User: The target is a pentapeptide repeat-containing protein from Piscirickettsia salmonis.

Target sequence: MVRTREEVICEIERARNSLGRAARINLTGWNLESVNLSGLNLSGARLCGAKLCFANLSGSYLKQIDLSGADLSGANLSAVDLHRAKLVGANLEEVNFNYANLYKADLSDVVSFHRAEFDHTILVDARLGRADLRQTNVSDAVFRLADLSYELGSLIMGRRQPNVPLIIGDSYIALNE

Starting binder: DEAKRKIEAAKRNVKSYMEGGPLTEEDINELLVIMAARLGPEFRRMSYKEQVEFLRKLKKELA

Folding the sequences together gives this model.
């Protein structure tokens, strides 16, 4: 059964008004397909395995959210704050991450990035694993190359100055500063 | 205006950290990295003191 925005708001209020261990928002396994969750604060929530296909999460606050194994295919995550979020094993096919903050997010073992968009996305210190970003939009994305494979680094950093070696460390590398 | 969009994105990131309570030293250091990513070379060329002051101004504006 597909859940509603109002049901999510009710869970947010329940968690915010709780004491001790019950304060965490729990949407684990919820079916939120095509739901409008824009602008909501779901920081720290558990959404492991949730169905979020085509959901609208634009502009929401998702700091340290656990979306491991979630199906986010086609979701709008534009301008979201996902810093330190767990997206391990998620499906991110056709996701819109434009202007999102994925600082230190864990994107390990993502099922698919096919046609995902990363325009102006912060990916500094994100764990991308062996992500295939060939059919994605990474214009103006910001990376720290220590987190990329050589092949992905070459693809993503195609705008680098000639003769500058690809050095990965505390330096920031933006494709379109 | 692209400069305004970058500043607004940075403000959203600062606001997200503020919702977790008072900013710790670690939060401040993380926000400086995020702001360096959002605001680019002009911010990255600032001294640490200037960057913290810039962050403090943004925090006051959002309070």
């Amino acid at each position: 059964m597909v859940r509603t925005r109002e049901e999510v708001i009710c869970e947010i209020e329940r968690a915010r008004n709780s004491l001790g261990r019950a304060a965490r928002i729990n949407l684990t396994g919820w079916n939120l397909e095509s739901v409008n969750l824009s602008g909501l604060n779901l920081s720290g929530a558990r959404l492991c395995g949730a169905k979020l296909c085509f959901a609208n999460l634009s502009g929401s606050y998702l700091k340290q959210i656990d979306l491991s194994g979630a199906d986010l295919s086609g979701a709008n995550l534009s301008a979201v704050d996902l810093h330190r979020a767990k997206l391990v094993g998620a499906n991110l096919e056709e996701v819109n991450f434009n202007y999102a903050n994925l600082y230190k997010a864990d994107l390990s073992d993502v099922v698919s990035f096919h046609r995902a968009e990363f325009d102006h996305t912060i990916l500094v210190d994100a764990r991308l694993g062996r992500a295939d970003l060939r059919q994605t939009n990474v214009s103006d994305a910001v990376f720290r190359l220590a987190d990329l494979s050589y092949e992905l680094g070459s693809l993503i950093m195609g705008r680098r100055q000639p003769n500058v070696p690809l050095i990965i460390g505390d330096s920031y590398i933006a494709l379109n500063e | 205006d692209e400069a305004k969009r970058k500043i607004e994105a940075a403000k959203r990131n600062v606001k997200s950290y503020m919702e977790g309570g008072p900013l710790t030293e670690e939060d401040i250091n993380e926000l400086l990295v995020i702001m360096a990513a959002r605001l680019g070379p002009e911010f990255r060329r600032m001294s640490y003191k200037e960057q913290v002051e810039f962050l403090r101004k943004l925090k006051k504006e959002l309070a």

All structures and binding outcomes here come from computation rather than experiment.

What does the binder mutant Arg5→Gln + Arg12→Met + Tyr17→Ile + Val33→Leu do to the strength of the complex?

Model: It is predicted to weaken it, so the starting binder remains the reference. There, Arg12 hydrogen-bonds to the backbone of target Gly59 and Ala79, and Tyr17 to target His83. Neither replacement side chain can make those bonds, but the mutant has no reliable pose to confirm that explanation.

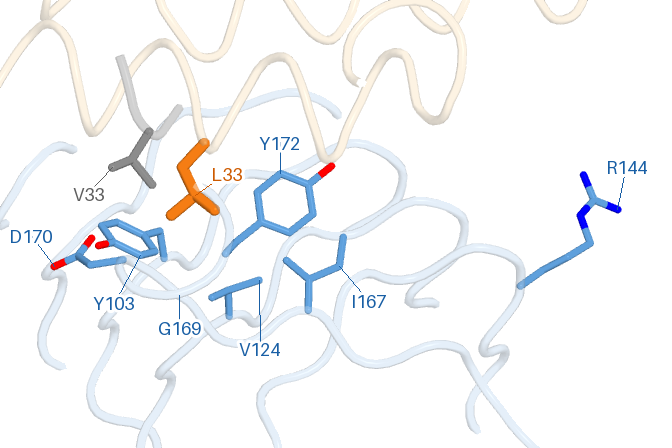
Val33→Leu near target Tyr103 and Tyr172, with the old side chain gray, the new one orange and target residues blue. Here and below, any dashes link polar atoms that lie close in one sampled model; the discussion ignores those that don't recur across predictions.

User: What is your verdict on Arg12→Phe + Ile34→Val: a help, a hindrance, or neither for binding?

Model: A large predicted help, and this mutant becomes the reference. Phe12 trades arginine's hydrogen bonds for broader packing across target Gly59, Tyr61, Val80 and Asp81, suggesting that this patch suits a nonpolar group. Val34 stays against target Tyr103 and adds Ile122, while binder Asn13 gains a hydrogen bond to target Asp81. Either substitution could be responsible.

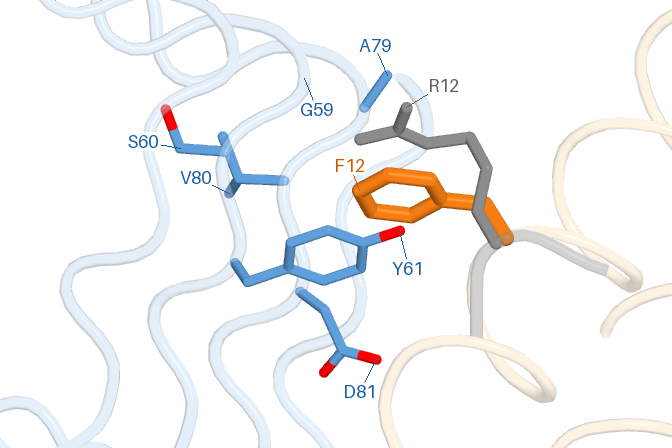
Arg12→Phe beside target Gly59, Tyr61, Val80 and Asp81.

User: Briefly: Arg5→Met + Phe12→Ile + Ser16→His + Glu26→Trp and binding?

Model: Predicted binding is greatly impaired, with no dependable pose. In the reference, Ser16 hydrogen-bonds to target Asp81, and Glu26 forms a salt bridge with target Arg84. Histidine may be too bulky for serine's place, and tryptophan lacks the charge for that bridge.

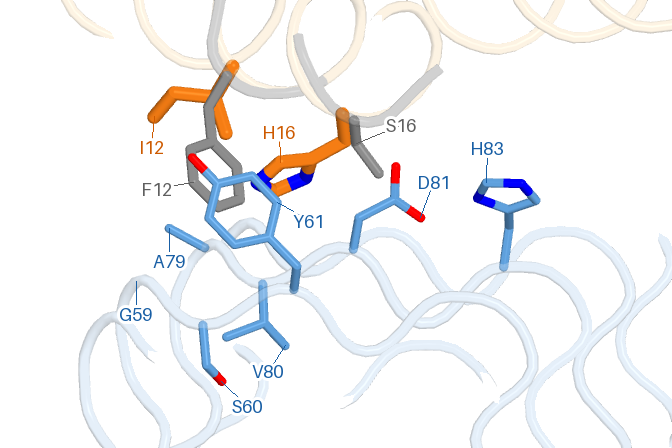
Ser16→His and Phe12→Ile near target Tyr61, Val80 and Asp81.

User: Would Tyr17→Phe + Glu30→Asp + Ala37→Gly + Arg38→Phe likely compromise the binder's hold?

Model: Unlikely; the modelled hold tightens greatly, making this the new reference. Phe38 exchanges arginine's bonds to the target backbone for packing against target Tyr99 and Asn101, while retaining Ile122. The shorter Asp30 keeps the salt bridge to target Arg84, adds one to Lys104 and hydrogen-bonds to His83. Phe17 rests against target Lys63 and His83, whereas Gly37 loses most of alanine's contact. Aromatic packing and charge pairing may both contribute.

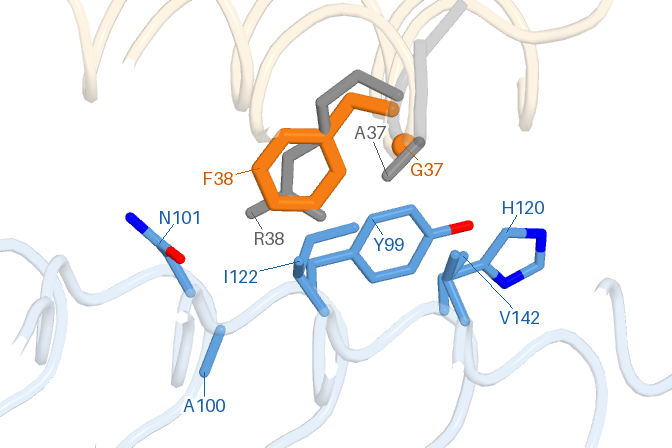
Arg38→Phe and Ala37→Gly with target Tyr99, Asn101, Ile122 and Val142.

User: What does Arg5→Asn + Phe12→Gln + Phe17→Ile + Arg44→His do to the strength of the complex?

Model: It weakens it sharply in the prediction. The binder gives up the Phe12 ring against target Tyr61 and Val80, and the Phe17 ring against target Lys63 and His83. Lost packing is a plausible cause, though the mutant's placement is too uncertain to tell.

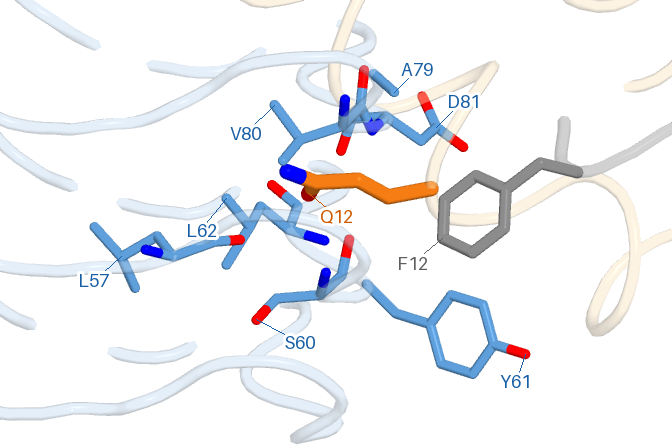
Phe12→Gln laid onto the reference pose, near target Ser60, Tyr61 and Val80.

User: Is Phe12→His + Asn13→Asp + Val33→Ile a help, a hindrance, or neither?

Model: A major hindrance to computed binding, leaving no clear docking arrangement. Binder Asn13 lies against target Asp81 and hydrogen-bonds to Asn101, so aspartate there could bring like charges together. His12 also puts a more polar ring where phenylalanine supplies packing.

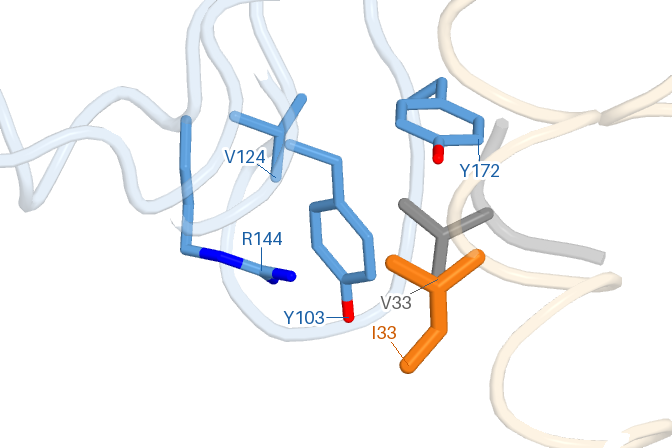
Val33→Ile superimposed on the reference pose, with target Tyr103, Val124 and Tyr172.

User: Briefly: Glu19→Tyr + Glu26→Trp + Val34→Ser + Phe38→Trp and binding?

Model: Expected binding is severely impaired, and the new contacts are unresolved. Trp26 removes a charge partner for target Arg84, and Ser34 offers less nonpolar surface to target Asn101 and Tyr103. Tryptophan may also overfill the site that binder Phe38 occupies.

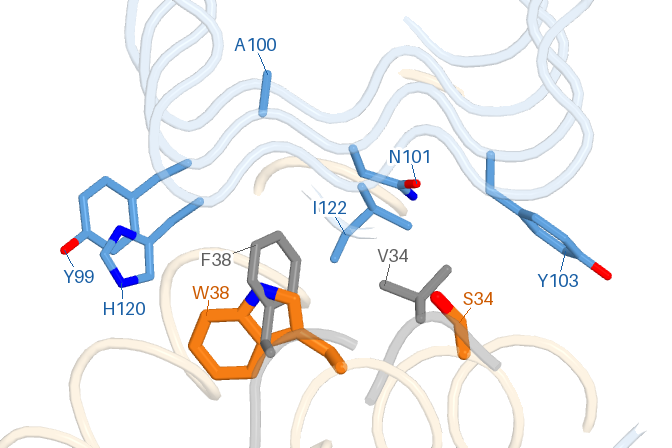
Phe38→Trp and Val34→Ser laid onto the reference pose, near target Tyr99, Tyr103 and Ile122.

User: Would Phe12→Arg + Val34→Ile + Phe38→Trp likely compromise the hold?

Model: Yes, the predicted hold is far weaker, without a trustworthy pose. Arg12 and Ile34 reverse the pair of substitutions that helped earlier. Trp38 also needs more room than phenylalanine among target Tyr99, Asn101 and Ile122, though its own effect is not isolated.

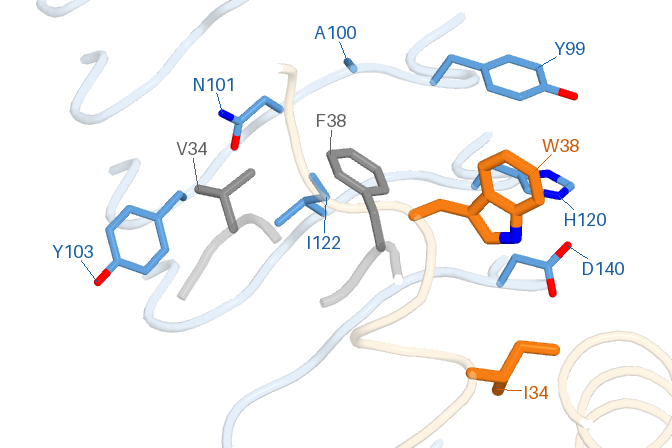
Phe38→Trp and Val34→Ile beside target Tyr99, Asn101, Tyr103 and Ile122.

User: What does Phe12→Tyr + Phe17→Tyr + Glu19→Lys + Asp30→Glu do to the complex?

Model: It is predicted to weaken it greatly. Both binder rings gain a hydroxyl to accommodate, and Lys19 reverses a charge beside target Tyr61. The longer Glu30 might disturb aspartate's network with target His83, Arg84 and Lys104, but no firm pose supports that inference.

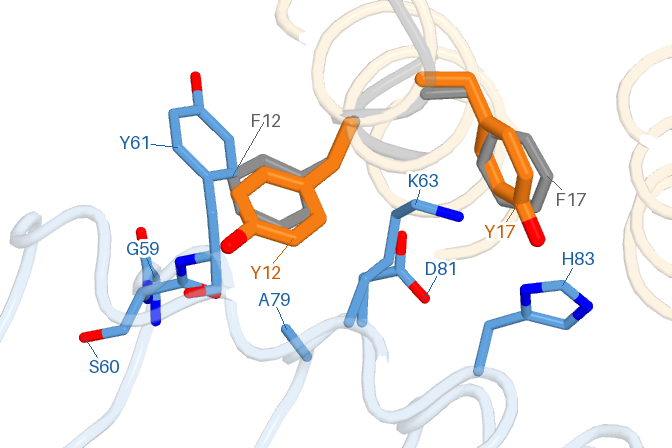
Phe12→Tyr and Phe17→Tyr overlaid on the reference pose, with target Tyr61, Lys63 and His83.

User: Your verdict on Val33→Phe + Phe38→Ser: help, hindrance, or neither?

Model: A large predicted hindrance, with the binder's position left uncertain. Binder Val33 fits against target Tyr103 and Val124, where a ring may be too big. Ser38 presents the opposite risk, being probably too small and polar to cover target Tyr99 and Ile122.

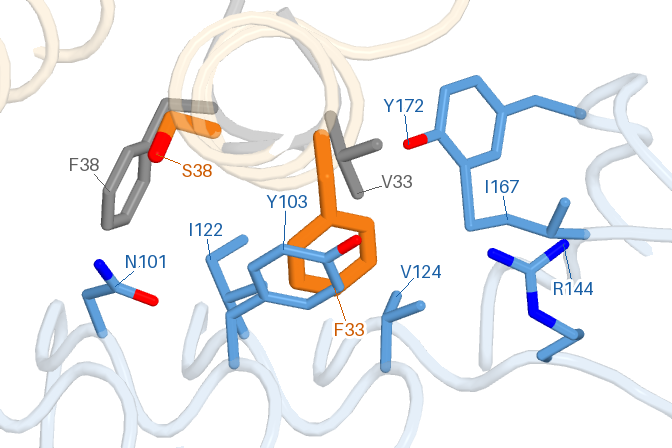
Val33→Phe and Phe38→Ser placed on the reference pose, near target Tyr103, Ile122 and Val124.

User: Briefly: Lys6→Met + Ser16→Thr + Asp30→Thr and binding?

Model: Modelled binding is badly impaired, and no convincing complex emerges. Neutral Thr30 cannot reproduce the salt bridges to target Arg84 and Lys104. Thr16 keeps a hydroxyl but may crowd target Tyr61 and Asp81, while Met6 replaces a lysine touching target His120.

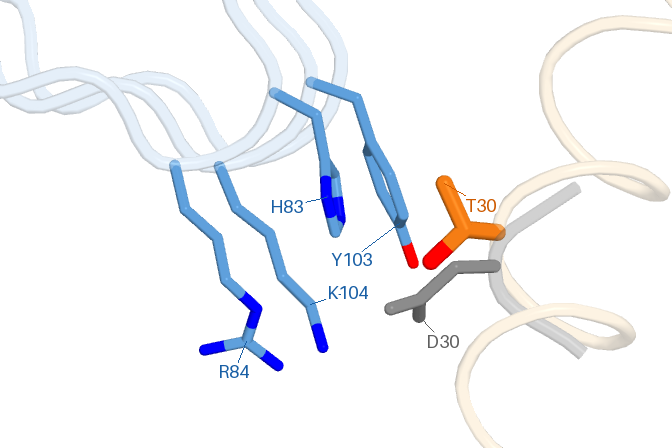
Asp30→Thr laid onto the reference pose, among target His83, Arg84, Tyr103 and Lys104.

User: Would Phe12→Leu + Val33→Leu + Val34→Ala + Gly37→Asn likely compromise the hold?

Model: Yes, it is expected to loosen it greatly. Both binder valines meet target Tyr103, so enlarging one and trimming the other may unseat the second helix. Asn37 adds bulk near target Ile122 and Tyr172. Without a settled pose, the cause stays open.

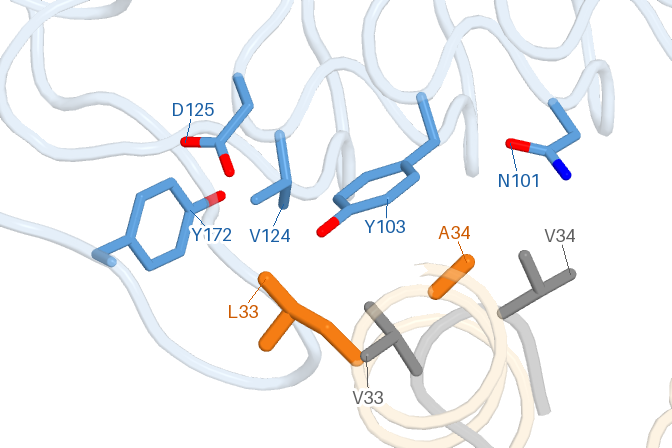
Val33→Leu and Val34→Ala with target Asn101, Tyr103 and Val124.

User: What does Phe12→His + Gly37→Asn + Phe38→Tyr do to the strength of the complex?

Model: It greatly weakens the modelled complex. Yet His12 gains a hydrogen bond to the backbone of target Ser60, Tyr38 bonds to that of target Tyr99 and Asn101, and Asn37 meets target Ile122. Elsewhere, binder Glu19 loses target Tyr61, and binder Val33 loses target Val124. The added bonds may not repay the cost of stripping water from polar groups.

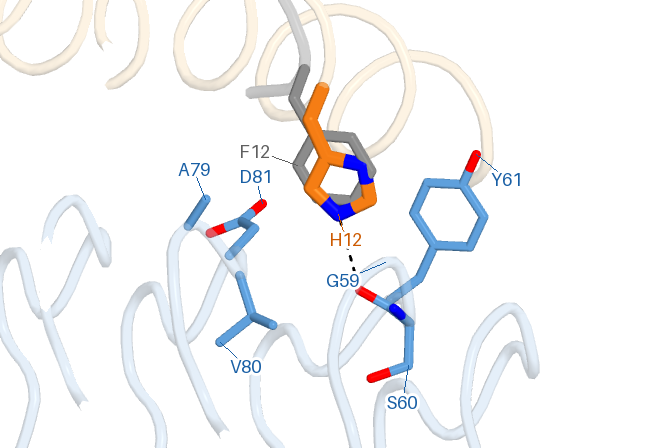
Phe12→His beside target Gly59, Ser60, Tyr61 and Val80.

User: Is Phe12→Leu + Gly20→Asp + Tyr48→Arg a help, a hindrance, or neither?

Model: A help to predicted binding, and it becomes the reference. Asp20 forms a salt bridge with target Lys63, where glycine has no lasting contact. Leu12 still covers target Gly59, Tyr61 and Val80, trading Ser60 for Asp81, so a ring appears unnecessary there. Neither residue at binder position 48 steadily touches the target. The bridge is a plausible contributor, but is not tested alone.

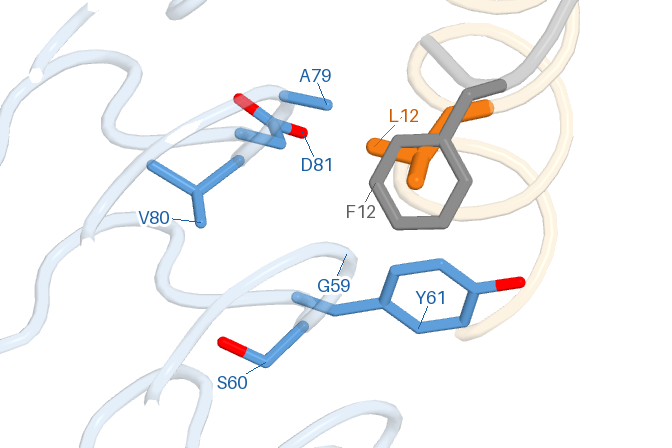
Phe12→Leu with target Gly59, Tyr61, Val80 and Asp81.

User: Briefly: Phe17→Asp + Arg44→Val and binding?

Model: Predicted binding is impaired. Asp17 makes a salt bridge with target Lys63, but sacrifices the ring's packing and sits near the negative charge of target Asp81. Those costs may outweigh the bridge. Val44, like arginine, contacts target Tyr172.

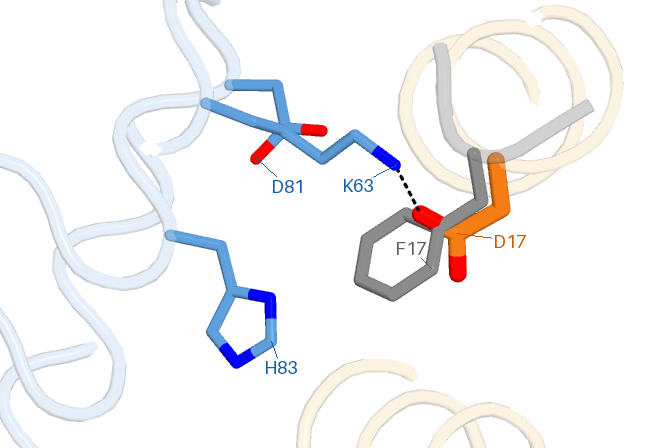
Phe17→Asp among target Lys63, Asp81 and His83.

User: Would Lys15→Arg + Ser16→Gln likely compromise the hold?

Model: Yes, the computed hold is far weaker, with no credible pose. Binder Lys15 only grazes target Tyr61, whereas binder Ser16 nestles against it and hydrogen-bonds to target Asp81. The longer glutamine is thus the likelier cause, consistent with the histidine and threonine mutants at that position.

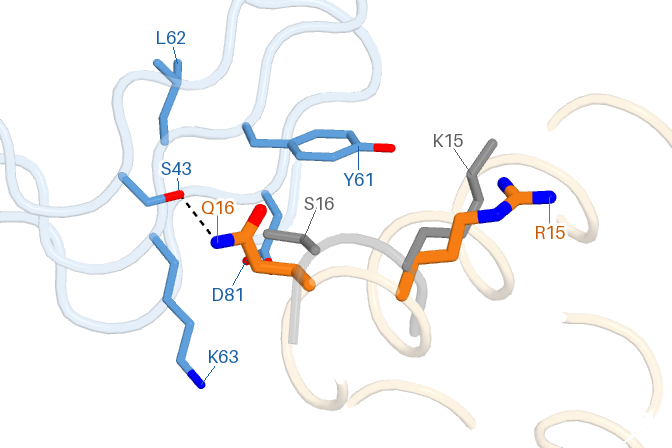
Ser16→Gln and Lys15→Arg near target Tyr61, Lys63 and Asp81.

User: What does Asp30→Glu + Val33→Ile + Gly37→Ala + Arg44→Glu do to the complex?

Model: It is predicted to weaken it greatly. Glu30 pairs with target Arg84 instead of Lys104, and Ile33 loses target Val124. Ala37 gains target Ile122 but lacks the backbone hydrogen bond that Gly37 makes to target Tyr172 in the current reference. Glu44 loses that tyrosine too. Several small enlargements may together shift the binder's second helix.

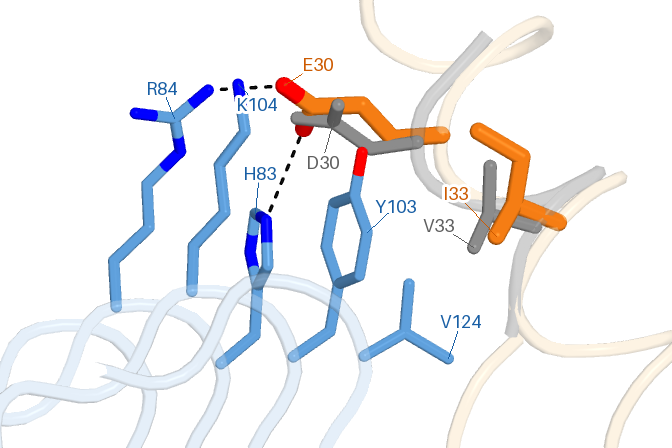
Asp30→Glu and Val33→Ile with target Arg84, Tyr103, Lys104 and Val124.

User: Your verdict on Phe17→Tyr + Arg44→Lys: help, hindrance, or neither?

Model: A large hindrance in the prediction. Tyr17 retains the packing against target Lys63 and His83 and adds a hydrogen bond to the latter. Lys44 leaves target Tyr172 and merely brushes Asp170. That loss may matter, but the contacts do not fully explain so large a drop.

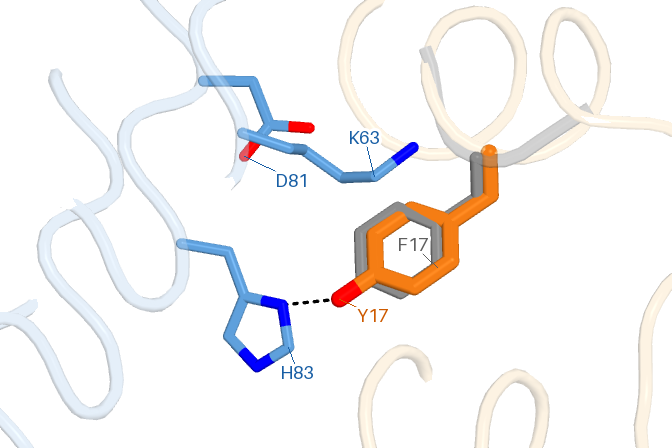
Phe17→Tyr beside target Lys63, Asp81 and His83.

User: Which design is best overall?

Model: The reference carrying Arg12→Leu + Tyr17→Phe + Gly20→Asp + Glu30→Asp + Ile34→Val + Ala37→Gly + Arg38→Phe + Tyr48→Arg. It is predicted to bind far better than the start, with a confidently modelled interface.

Final sequence: DEAKRKIEAAKLNVKSFMEDGPLTEEDINDLLVVMAGFLGPEFRRMSRKEQVEFLRKLKKELA

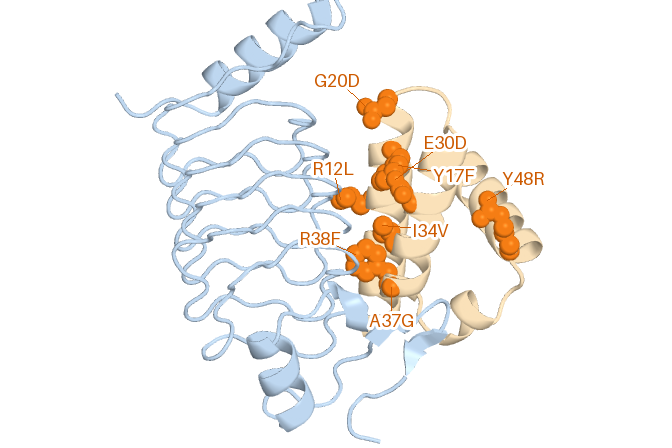
The final complex, with the target pale blue, the binder pale orange and side chains that differ from the start as orange spheres.

User: What does this target want from a binder?

Model: On the binder's first helix, the predictions favor leucine or phenylalanine at 12 against target Tyr61 and Val80, and phenylalanine at 17 against target Lys63 and His83. Compact polar residues complete that face: Asn13 for target Asn101, Ser16 for target Asp81, and Asp20 for target Lys63.

On the second helix, they favor Glu26 and Asp30 opposite target Arg84 and Lys104, valines at 33 and 34 against target Tyr103, and Phe38 over target Tyr99 and Ile122. Binder Gly37 and, on the next helix, Arg44 engage target Tyr172.

They disfavor mutants with larger residues at binder positions 16, 33 or 37, polar groups at 12, 17 or 38, tryptophan at 38, or no acid at 26 or 30. Every mutant combines substitutions, so each of these preferences is an inference.